Fitting an antibody to a DUF6884 domain

A glutamate on one helix of the target, a DUF6884 domain-containing protein, has an unusually busy setting. In the starting antibody Fv, arginines pair with its charge while a tryptophan lies against its side. Around it, helices, loops and a short strand mix charged and oily side chains.

Target sequence: MKIVLISCVSKKAPQPMQAEELYQSPLFVKSLAYAKKLKPDAIYILSALHHLLPLDKVTAPYNLTLNTMSKKERTEWGKKVVEQLKQVTNLEKDTFVILAGENYLTPIQSHLKHLELPLKGMKIGERLQFLTNKTA

Starting antibody: VH: EVQLVQSGAEVKKPGSSVKVSCKASGGTFNRYAYSWVRQAPGQGLEWMGVIRPRWGIVNYAQKFQGRVTITADESTSTAYMELSSLRSEDTAVYYCARKGDDYGSLGYWGQGTLVTVSS VL: NFMLTQPHSVSESPGKTVTISCTRSSGSFEYDEVQWYQQRPGSAPTTVIYENNKRPSGVPDRFSGSIDSSSNSASLTISGLKTEDEADYYCQSDNLLGRIFVFGGGTKLTVL

A model of the two together, with the target as the first chain:
Amino acid sequence: MKIVLISCVSKKAPQPMQAEELYQSPLFVKSLAYAKKLKPDAIYILSALHHLLPLDKVTAPYNLTLNTMSKKERTEWGKKVVEQLKQVTNLEKDTFVILAGENYLTPIQSHLKHLELPLKGMKIGERLQFLTNKTA
Amino acid sequence: EVQLVQSGAEVKKPGSSVKVSCKASGGTFNRYAYSWVRQAPGQGLEWMGVIRPRWGIVNYAQKFQGRVTITADESTSTAYMELSSLRSEDTAVYYCARKGDDYGSLGYWGQGTLVTVSS
Amino acid sequence: NFMLTQPHSVSESPGKTVTISCTRSSGSFEYDEVQWYQQRPGSAPTTVIYENNKRPSGVPDRFSGSIDSSSNSASLTISGLKTEDEADYYCQSDNLLGRIFVFGGGTKLTVL
């Protein structure tokens, strides 16, 4: 299978809604649009609070990010995400396309056999431009 | 208000295929997941598969893998389920169901479509 | 690959309380929450409980849900039974990410 993982960012809607609409930053919205173009078998959100989150799960806004966690906390977060991924994917055979920041990728990447990192080496502005060009 | 209106009852011969439609109204069609659930006479509910039209993502129950095809047409707000190689045990009422606005349960159900498979 | 097991039938008198069980063969209701549906003859199912213990708008508070992690079971409890509660009841669990849906075999509730 092809699985797309998208990290959450801080900007959220003020009320509970489906996760794909809760996160409102331009980076998240463009990442979802790009994920659709890849025709994946599944898309999941990497959430600091909820770990692996399906797009349609109704989710309340929250103020937690891996960017403010310690290395130990990120490692523990990553273990929980990997546990969830084992239930719904094949870590050895499936391809994982990562549209996430380094703090979200680093705790999980060693467990994923086949990674694609289309945003690797790009700064935030370059990521936005790349995603815009790929979804135009 | 959300409504799911299904196509009418069908009588089919063994070995043929059936395609049931489910037209959705009262919401943004591609925002929600649509499941197909069947019920044989006197039997329980049996989940067949789900589609997320916005993403084109489809998942099937293992029992129906290879015989069922679930599709959606966003321009007509309609989901479809096609079951091939029909057998007499496929005689059932086939429901489409949409997830609820604020929760993950199947909150809205179509009226059901009876498919009878007989010689 | 799990099963949900329900009793085939239960019965109780009007005004009394009934509990319908749903036992999960593997996994946990902590991750894969239970939903409960009511189905009257000739009608499509309707949701009475979602996410273990929550009621949709319009469902009376005499319907309640619970889980017991030690026995890996869920329960639907209907208090103050009315004759209109006579129906089939199904438990259902969607997995953590909504890719697999499983229904229990159903329980016929008779109100005597």

Every structure here is a prediction, and every shift in binding is a model's judgment of that structure, with nothing measured. Antibody residues carry H: or L: for the heavy or light chain, and target residues have no prefix. Numbering runs sequentially along each chain. Each round alters the current lead, initially the starting antibody, and is compared with it.

Round 1 puts tryptophan in place of H:Arg52 and arginine in place of H:Trp55, both in CDR-H2, and is predicted to weaken binding. H:Arg52 forms salt bridges with Glu20, that busy glutamate, and Asp56, while H:Trp55 rests against Glu20, Leu32, Lys36 and Leu55. The model cannot place the variant reliably, but the swap keeps the loop's composition, which suggests that it matters where the charge and the ring sit.

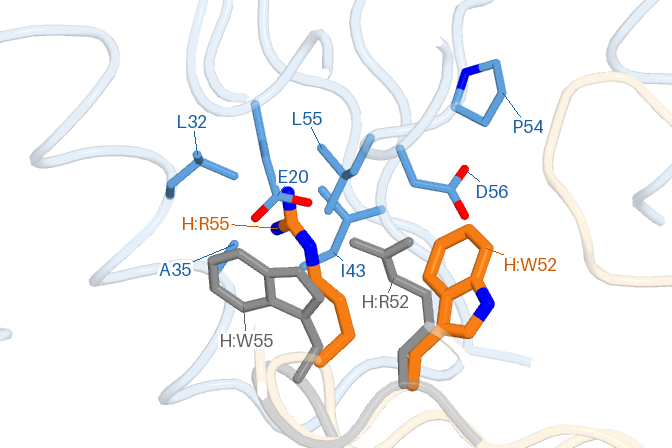
Tryptophan in place of H:Arg52 and arginine in place of H:Trp55, overlaid on the earlier pose near Glu20, Leu32 and Asp56, with old side chains gray, new ones orange and target residues blue. Only one of the repeated predictions is pictured each time, with dashes for its possible hydrogen bonds; only those that persist from model to model count as bonds in the text.

Round 2 tries glutamate in place of H:Tyr32 in CDR-H1, and the predicted effect is negative. The tyrosine only grazes Gln18 and the variant's position is uncertain, so contacts explain little. An added negative charge may be unwelcome near an acidic part of the target.

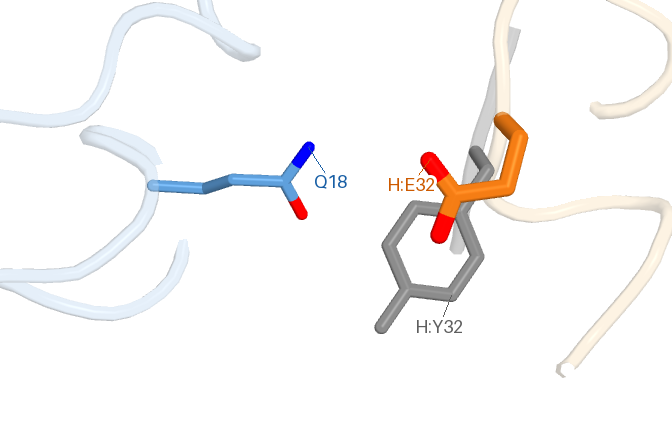
Glutamate in place of H:Tyr32, beside Gln18.

Round 3, with tyrosine in place of H:Trp55 and proline in place of L:Arg99, is less likely to bind, by the model. In CDR-L3, L:Arg99 touches Met1 and hydrogen-bonds to the backbone of Val88. Proline cannot donate such a bond and restricts the loop, while tyrosine keeps a ring at H:55, though a smaller one. No dependable structure emerges, and neither change can be blamed alone.

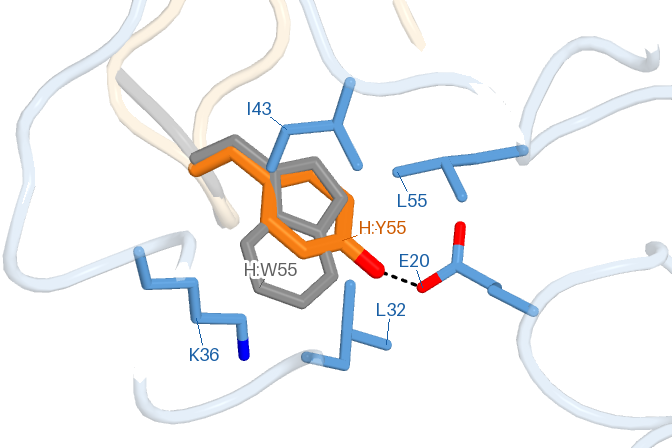
Tyrosine in place of H:Trp55, among Glu20, Leu32, Lys36, Ile43 and Leu55.

In round 4, alanine in place of H:Lys99 in CDR-H3 is predicted to be harmful. The lysine forms a salt bridge with Asp56 on a target loop. Alanine has neither the reach nor the charge for that pairing, a likely explanation even though the new complex is unresolved.

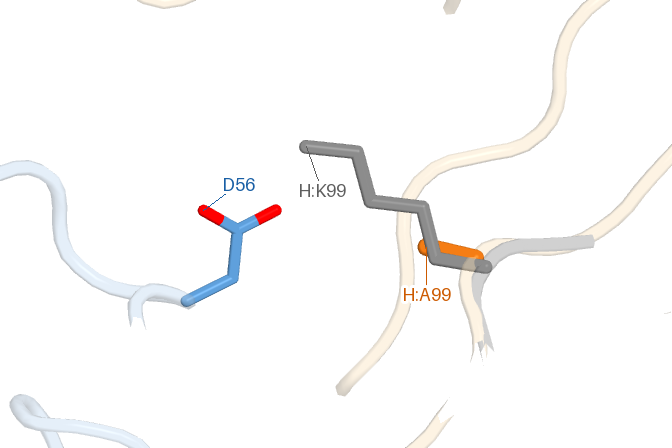
Alanine in place of H:Lys99, overlaid on the earlier pose beside Asp56.

Round 5 puts leucine in place of L:Glu51 in CDR-L2, and the variant is predicted to bind more weakly. The glutamate joins L:Glu33 in pairing with the target's Lys57. The model settles on no clear arrangement, but a hydrocarbon side chain would presumably leave that positive charge less well balanced.

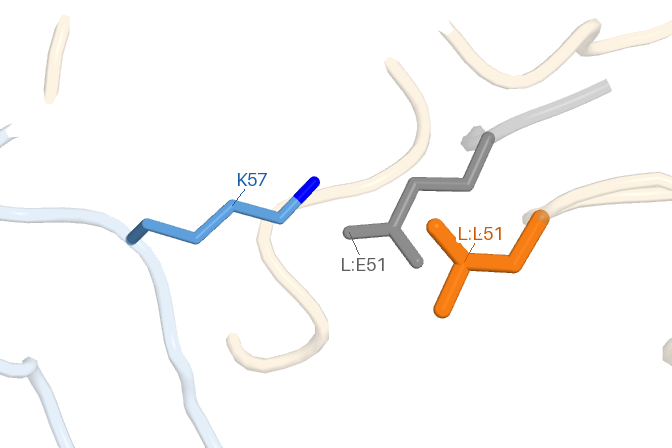
Leucine in place of L:Glu51, beside Lys57.

Round 6 combines arginine in place of H:Lys99 with alanine in place of L:Leu97, and is predicted to weaken binding. Arginine keeps the charge facing Asp56 but changes its shape. Alanine removes most of a CDR-L3 side chain that nestles against Tyr44, Leu52, Pro54 and Val88. Uncovering that oily patch is a plausible cost, although the changes are not separated and the new contacts are unknown.

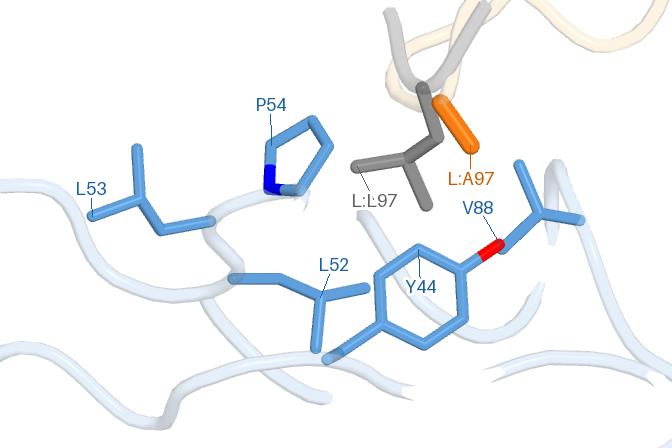
Alanine in place of L:Leu97, near Tyr44, Leu52, Pro54 and Val88.

For round 7, methionine in place of L:Arg99, the predicted effect is negative. Methionine is long and flexible enough that it might still touch Met1, but its side chain cannot donate a hydrogen bond to the Val88 backbone. The variant's geometry is uncertain, yet proline shares this shortcoming, so a donor seems useful here.

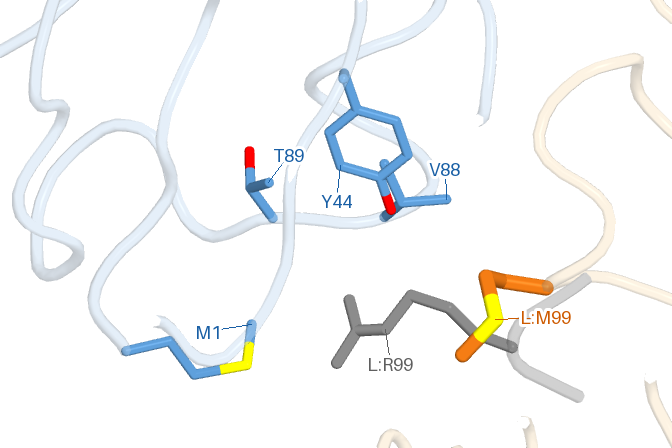
Methionine in place of L:Arg99, near Met1, Tyr44, Val88 and Thr89.

Round 8 brings asparagine in place of H:Arg54, tyrosine in place of H:Trp55, alanine in place of L:Asn95 and lysine in place of L:Phe101. This variant is predicted to bind far more tightly and becomes the current lead, carrying all four changes forward. In CDR-H2, the arginine's salt bridge to Glu20 and backbone hydrogen bond with Lys36 give way to an asparagine that touches and hydrogen-bonds to Lys36. H:Tyr55 keeps the tryptophan's neighbors, reaches Ile43 and adds a hydrogen bond to Glu20. A ring tipped with a hydroxyl seems well suited to an oily surface with an acid at its edge.

In CDR-L3, L:Asn95 only brushes Val88 before the change, and neither its replacement nor either residue at L:101 holds a lasting target contact. The antibody also shifts on the target: L:Leu97 leaves Tyr44 and Pro54 and meets Gln84, and L:Arg99 leaves Met1. With so much moving together, no single change earns the credit.

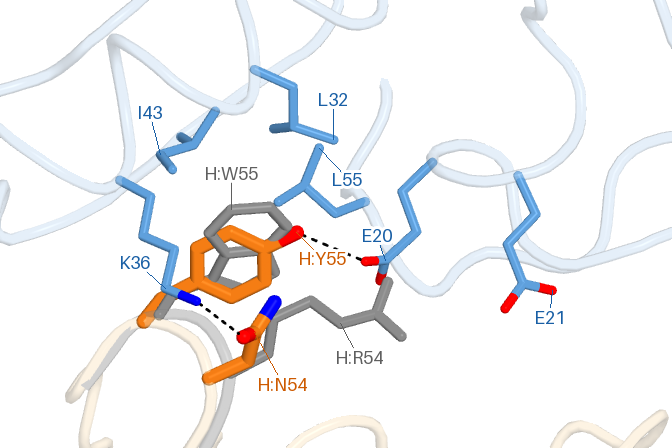
Asparagine in place of H:Arg54 and tyrosine in place of H:Trp55, near Glu20, Leu32, Lys36 and Ile43.

Round 9 brings tryptophan in place of H:Arg31, proline in place of H:Gly104, glycine in place of L:Leu96 and phenylalanine in place of L:Leu97. By the model, the result is much less likely to bind. Tryptophan cannot keep the CDR-H1 arginine's salt bridge to Glu21, and phenylalanine may fit poorly where L:Leu97 meets Leu52, Gln84 and Val88. H:Gly104 only skims Val58, as L:Leu96 does Gln87 and Val88, but proline and glycine could alter the flexibility of their loops. Without a trustworthy structure, these causes stay entangled.

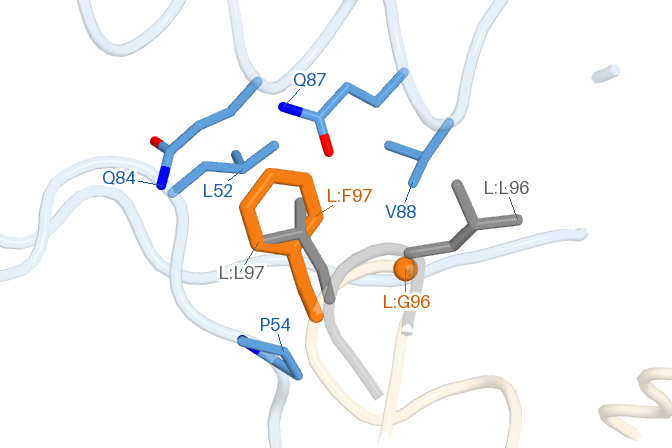
Glycine in place of L:Leu96 and phenylalanine in place of L:Leu97, overlaid on the earlier pose near Leu52, Gln84, Gln87 and Val88.

In round 10, phenylalanine in place of L:Tyr31 and methionine in place of L:Glu33 are together predicted to weaken binding sharply. Both CDR-L1 residues engage Lys57, the tyrosine through a backbone hydrogen bond and the glutamate through a salt bridge. The missing charge is the likelier cause, echoing round 5, but it is not tested alone and the model finds no convincing placement.

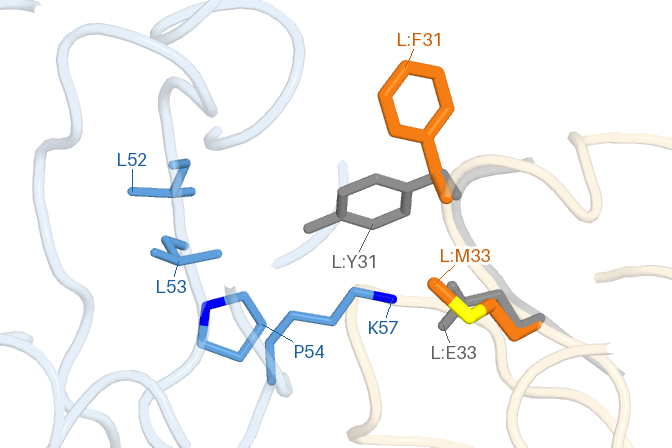
Phenylalanine in place of L:Tyr31 and methionine in place of L:Glu33, overlaid on the earlier pose near Pro54 and Lys57.

Round 11 pairs glycine in place of H:Ser105 with aspartate in place of L:Tyr31, and is predicted to strengthen binding. Both changes join the current lead. Position H:105, in CDR-H3, has no persistent target contact before or after, and L:Asp31 gives up the backbone hydrogen bond for a faint touch on Lys57. Elsewhere, H:Lys99 gains a hydrogen bond to Gln18 and settles against Asp56. Glycine may let CDR-H3 adjust, and aspartate may add some attraction to Lys57, but their shares are unknown.

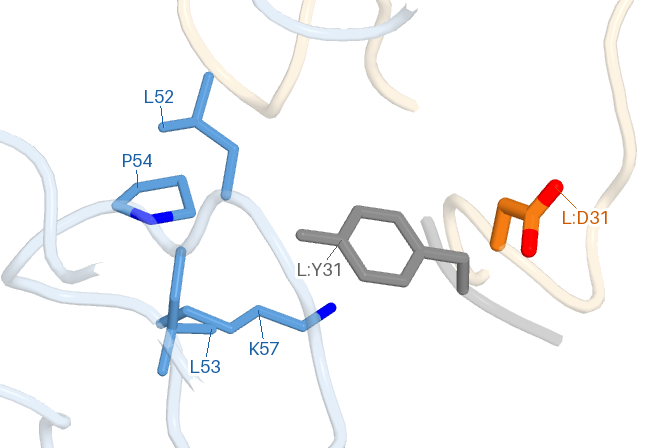
Aspartate in place of L:Tyr31, near Leu52, Leu53, Pro54 and Lys57.

Round 12 puts tryptophan in place of H:Lys99 and is predicted to be very harmful. The lysine now lies along Gln18 and Asp56, hydrogen-bonding to the former. A bulky, neutral ring is unlikely to reproduce that, and the variant has no well-defined fit. Alongside the alanine result, this suggests a preference for a slender, positive side chain.

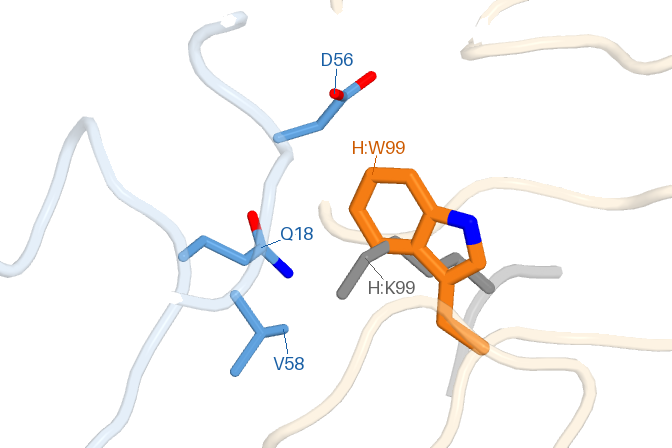
Tryptophan in place of H:Lys99, among Gln18, Asp56 and Val58.

Round 13 has asparagine in place of H:Arg31, lysine in place of H:Arg52, asparagine in place of H:Ile57 and tryptophan in place of H:Asp102. It is predicted to bind far more weakly. In the current lead, H:Arg31 engages Gln18 and Glu21, H:Arg52 bridges Glu20 and Asp56, H:Ile57 covers Asp41, Ala42 and Ile43, and H:Asp102 hardly reaches Val58. The new contacts cannot be read with confidence, so lost charge, shorter reach, lost packing and added bulk all remain possible causes.

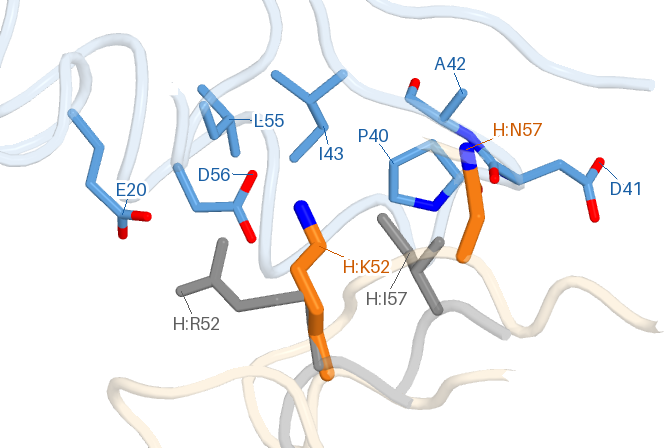
Lysine in place of H:Arg52 and asparagine in place of H:Ile57, overlaid on the earlier pose near Glu20, Ala42, Ile43 and Asp56.

Round 14 tests asparagine in place of H:Ile57 alone, and the predicted effect is strongly negative. Where this CDR-H2 isoleucine lies across Asp41 and the strand residues Ala42 and Ile43, asparagine merely brushes Asp41. Its neighbors suffer too: H:Asn54 loses its hydrogen bond to Lys36, and H:Tyr55 loses touch with Leu32 and Ile43. The branched, nonpolar side chain appears to hold this stretch of the loop against the target.

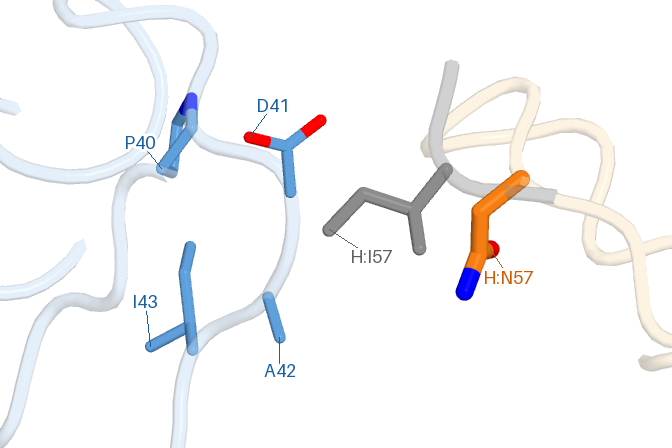
Asparagine in place of H:Ile57, beside Pro40, Asp41, Ala42 and Ile43.

Round 15 tests arginine in place of H:Asn54, restoring the starting residue. The change is predicted to be helpful, and the variant becomes the current lead. Asparagine offers a hydrogen bond to Lys36, whereas arginine makes a backbone hydrogen bond there and a salt bridge with Glu20. That pairing apparently outweighs the salt bridge that H:Arg52 loses with Asp56. It also suggests that the gain in round 8 comes from the changes accompanying the asparagine.

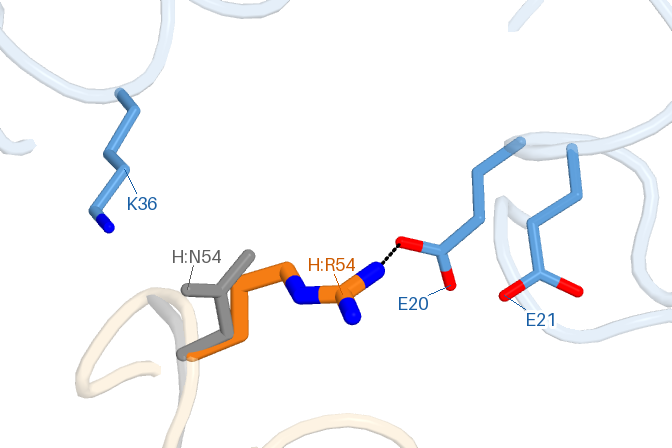
Arginine in place of H:Asn54, near Glu20, Glu21 and Lys36.

This variant ranks highest in the series. It is predicted to bind far more tightly than the starting antibody, and the model is confident in its interface. It differs from the start by H:Tyr55, H:Gly105, L:Asp31, L:Ala95 and L:Lys101.

Final antibody: VH: EVQLVQSGAEVKKPGSSVKVSCKASGGTFNRYAYSWVRQAPGQGLEWMGVIRPRYGIVNYAQKFQGRVTITADESTSTAYMELSSLRSEDTAVYYCARKGDDYGGLGYWGQGTLVTVSS VL: NFMLTQPHSVSESPGKTVTISCTRSSGSFEDDEVQWYQQRPGSAPTTVIYENNKRPSGVPDRFSGSIDSSSNSASLTISGLKTEDEADYYCQSDALLGRIKVFGGGTKLTVL

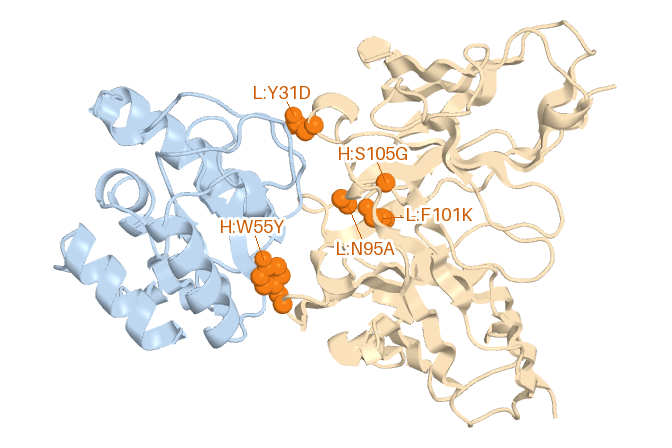
The whole final complex, with the target pale blue, the antibody pale orange and side chains that differ from the start as orange spheres.

Against this target, the predictions favor a heavy chain that brings positive charge to the acidic residues: arginines at H:52 and H:54 for Glu20, arginine at H:31 for Glu21, and lysine at H:99 beside Gln18 and Asp56. They favor a nonpolar isoleucine at H:57 against the strand, and the best variants have tyrosine at H:55, where it covers oily side chains while hydrogen-bonding to Glu20. On the light chain, they favor acids at L:33 and L:51 near Lys57, leucine at L:97 against Leu52 and Val88, and arginine at L:99 to donate a hydrogen bond to the Val88 backbone.

The evidence is most direct for H:54, H:57, H:99, L:51 and L:99, each of which is changed alone. The predictions argue against neutralizing the partners of the target's charges, putting an acid at H:32, making H:57 polar, removing the donor at L:99, or exchanging H:Lys99 for a very small or very bulky side chain.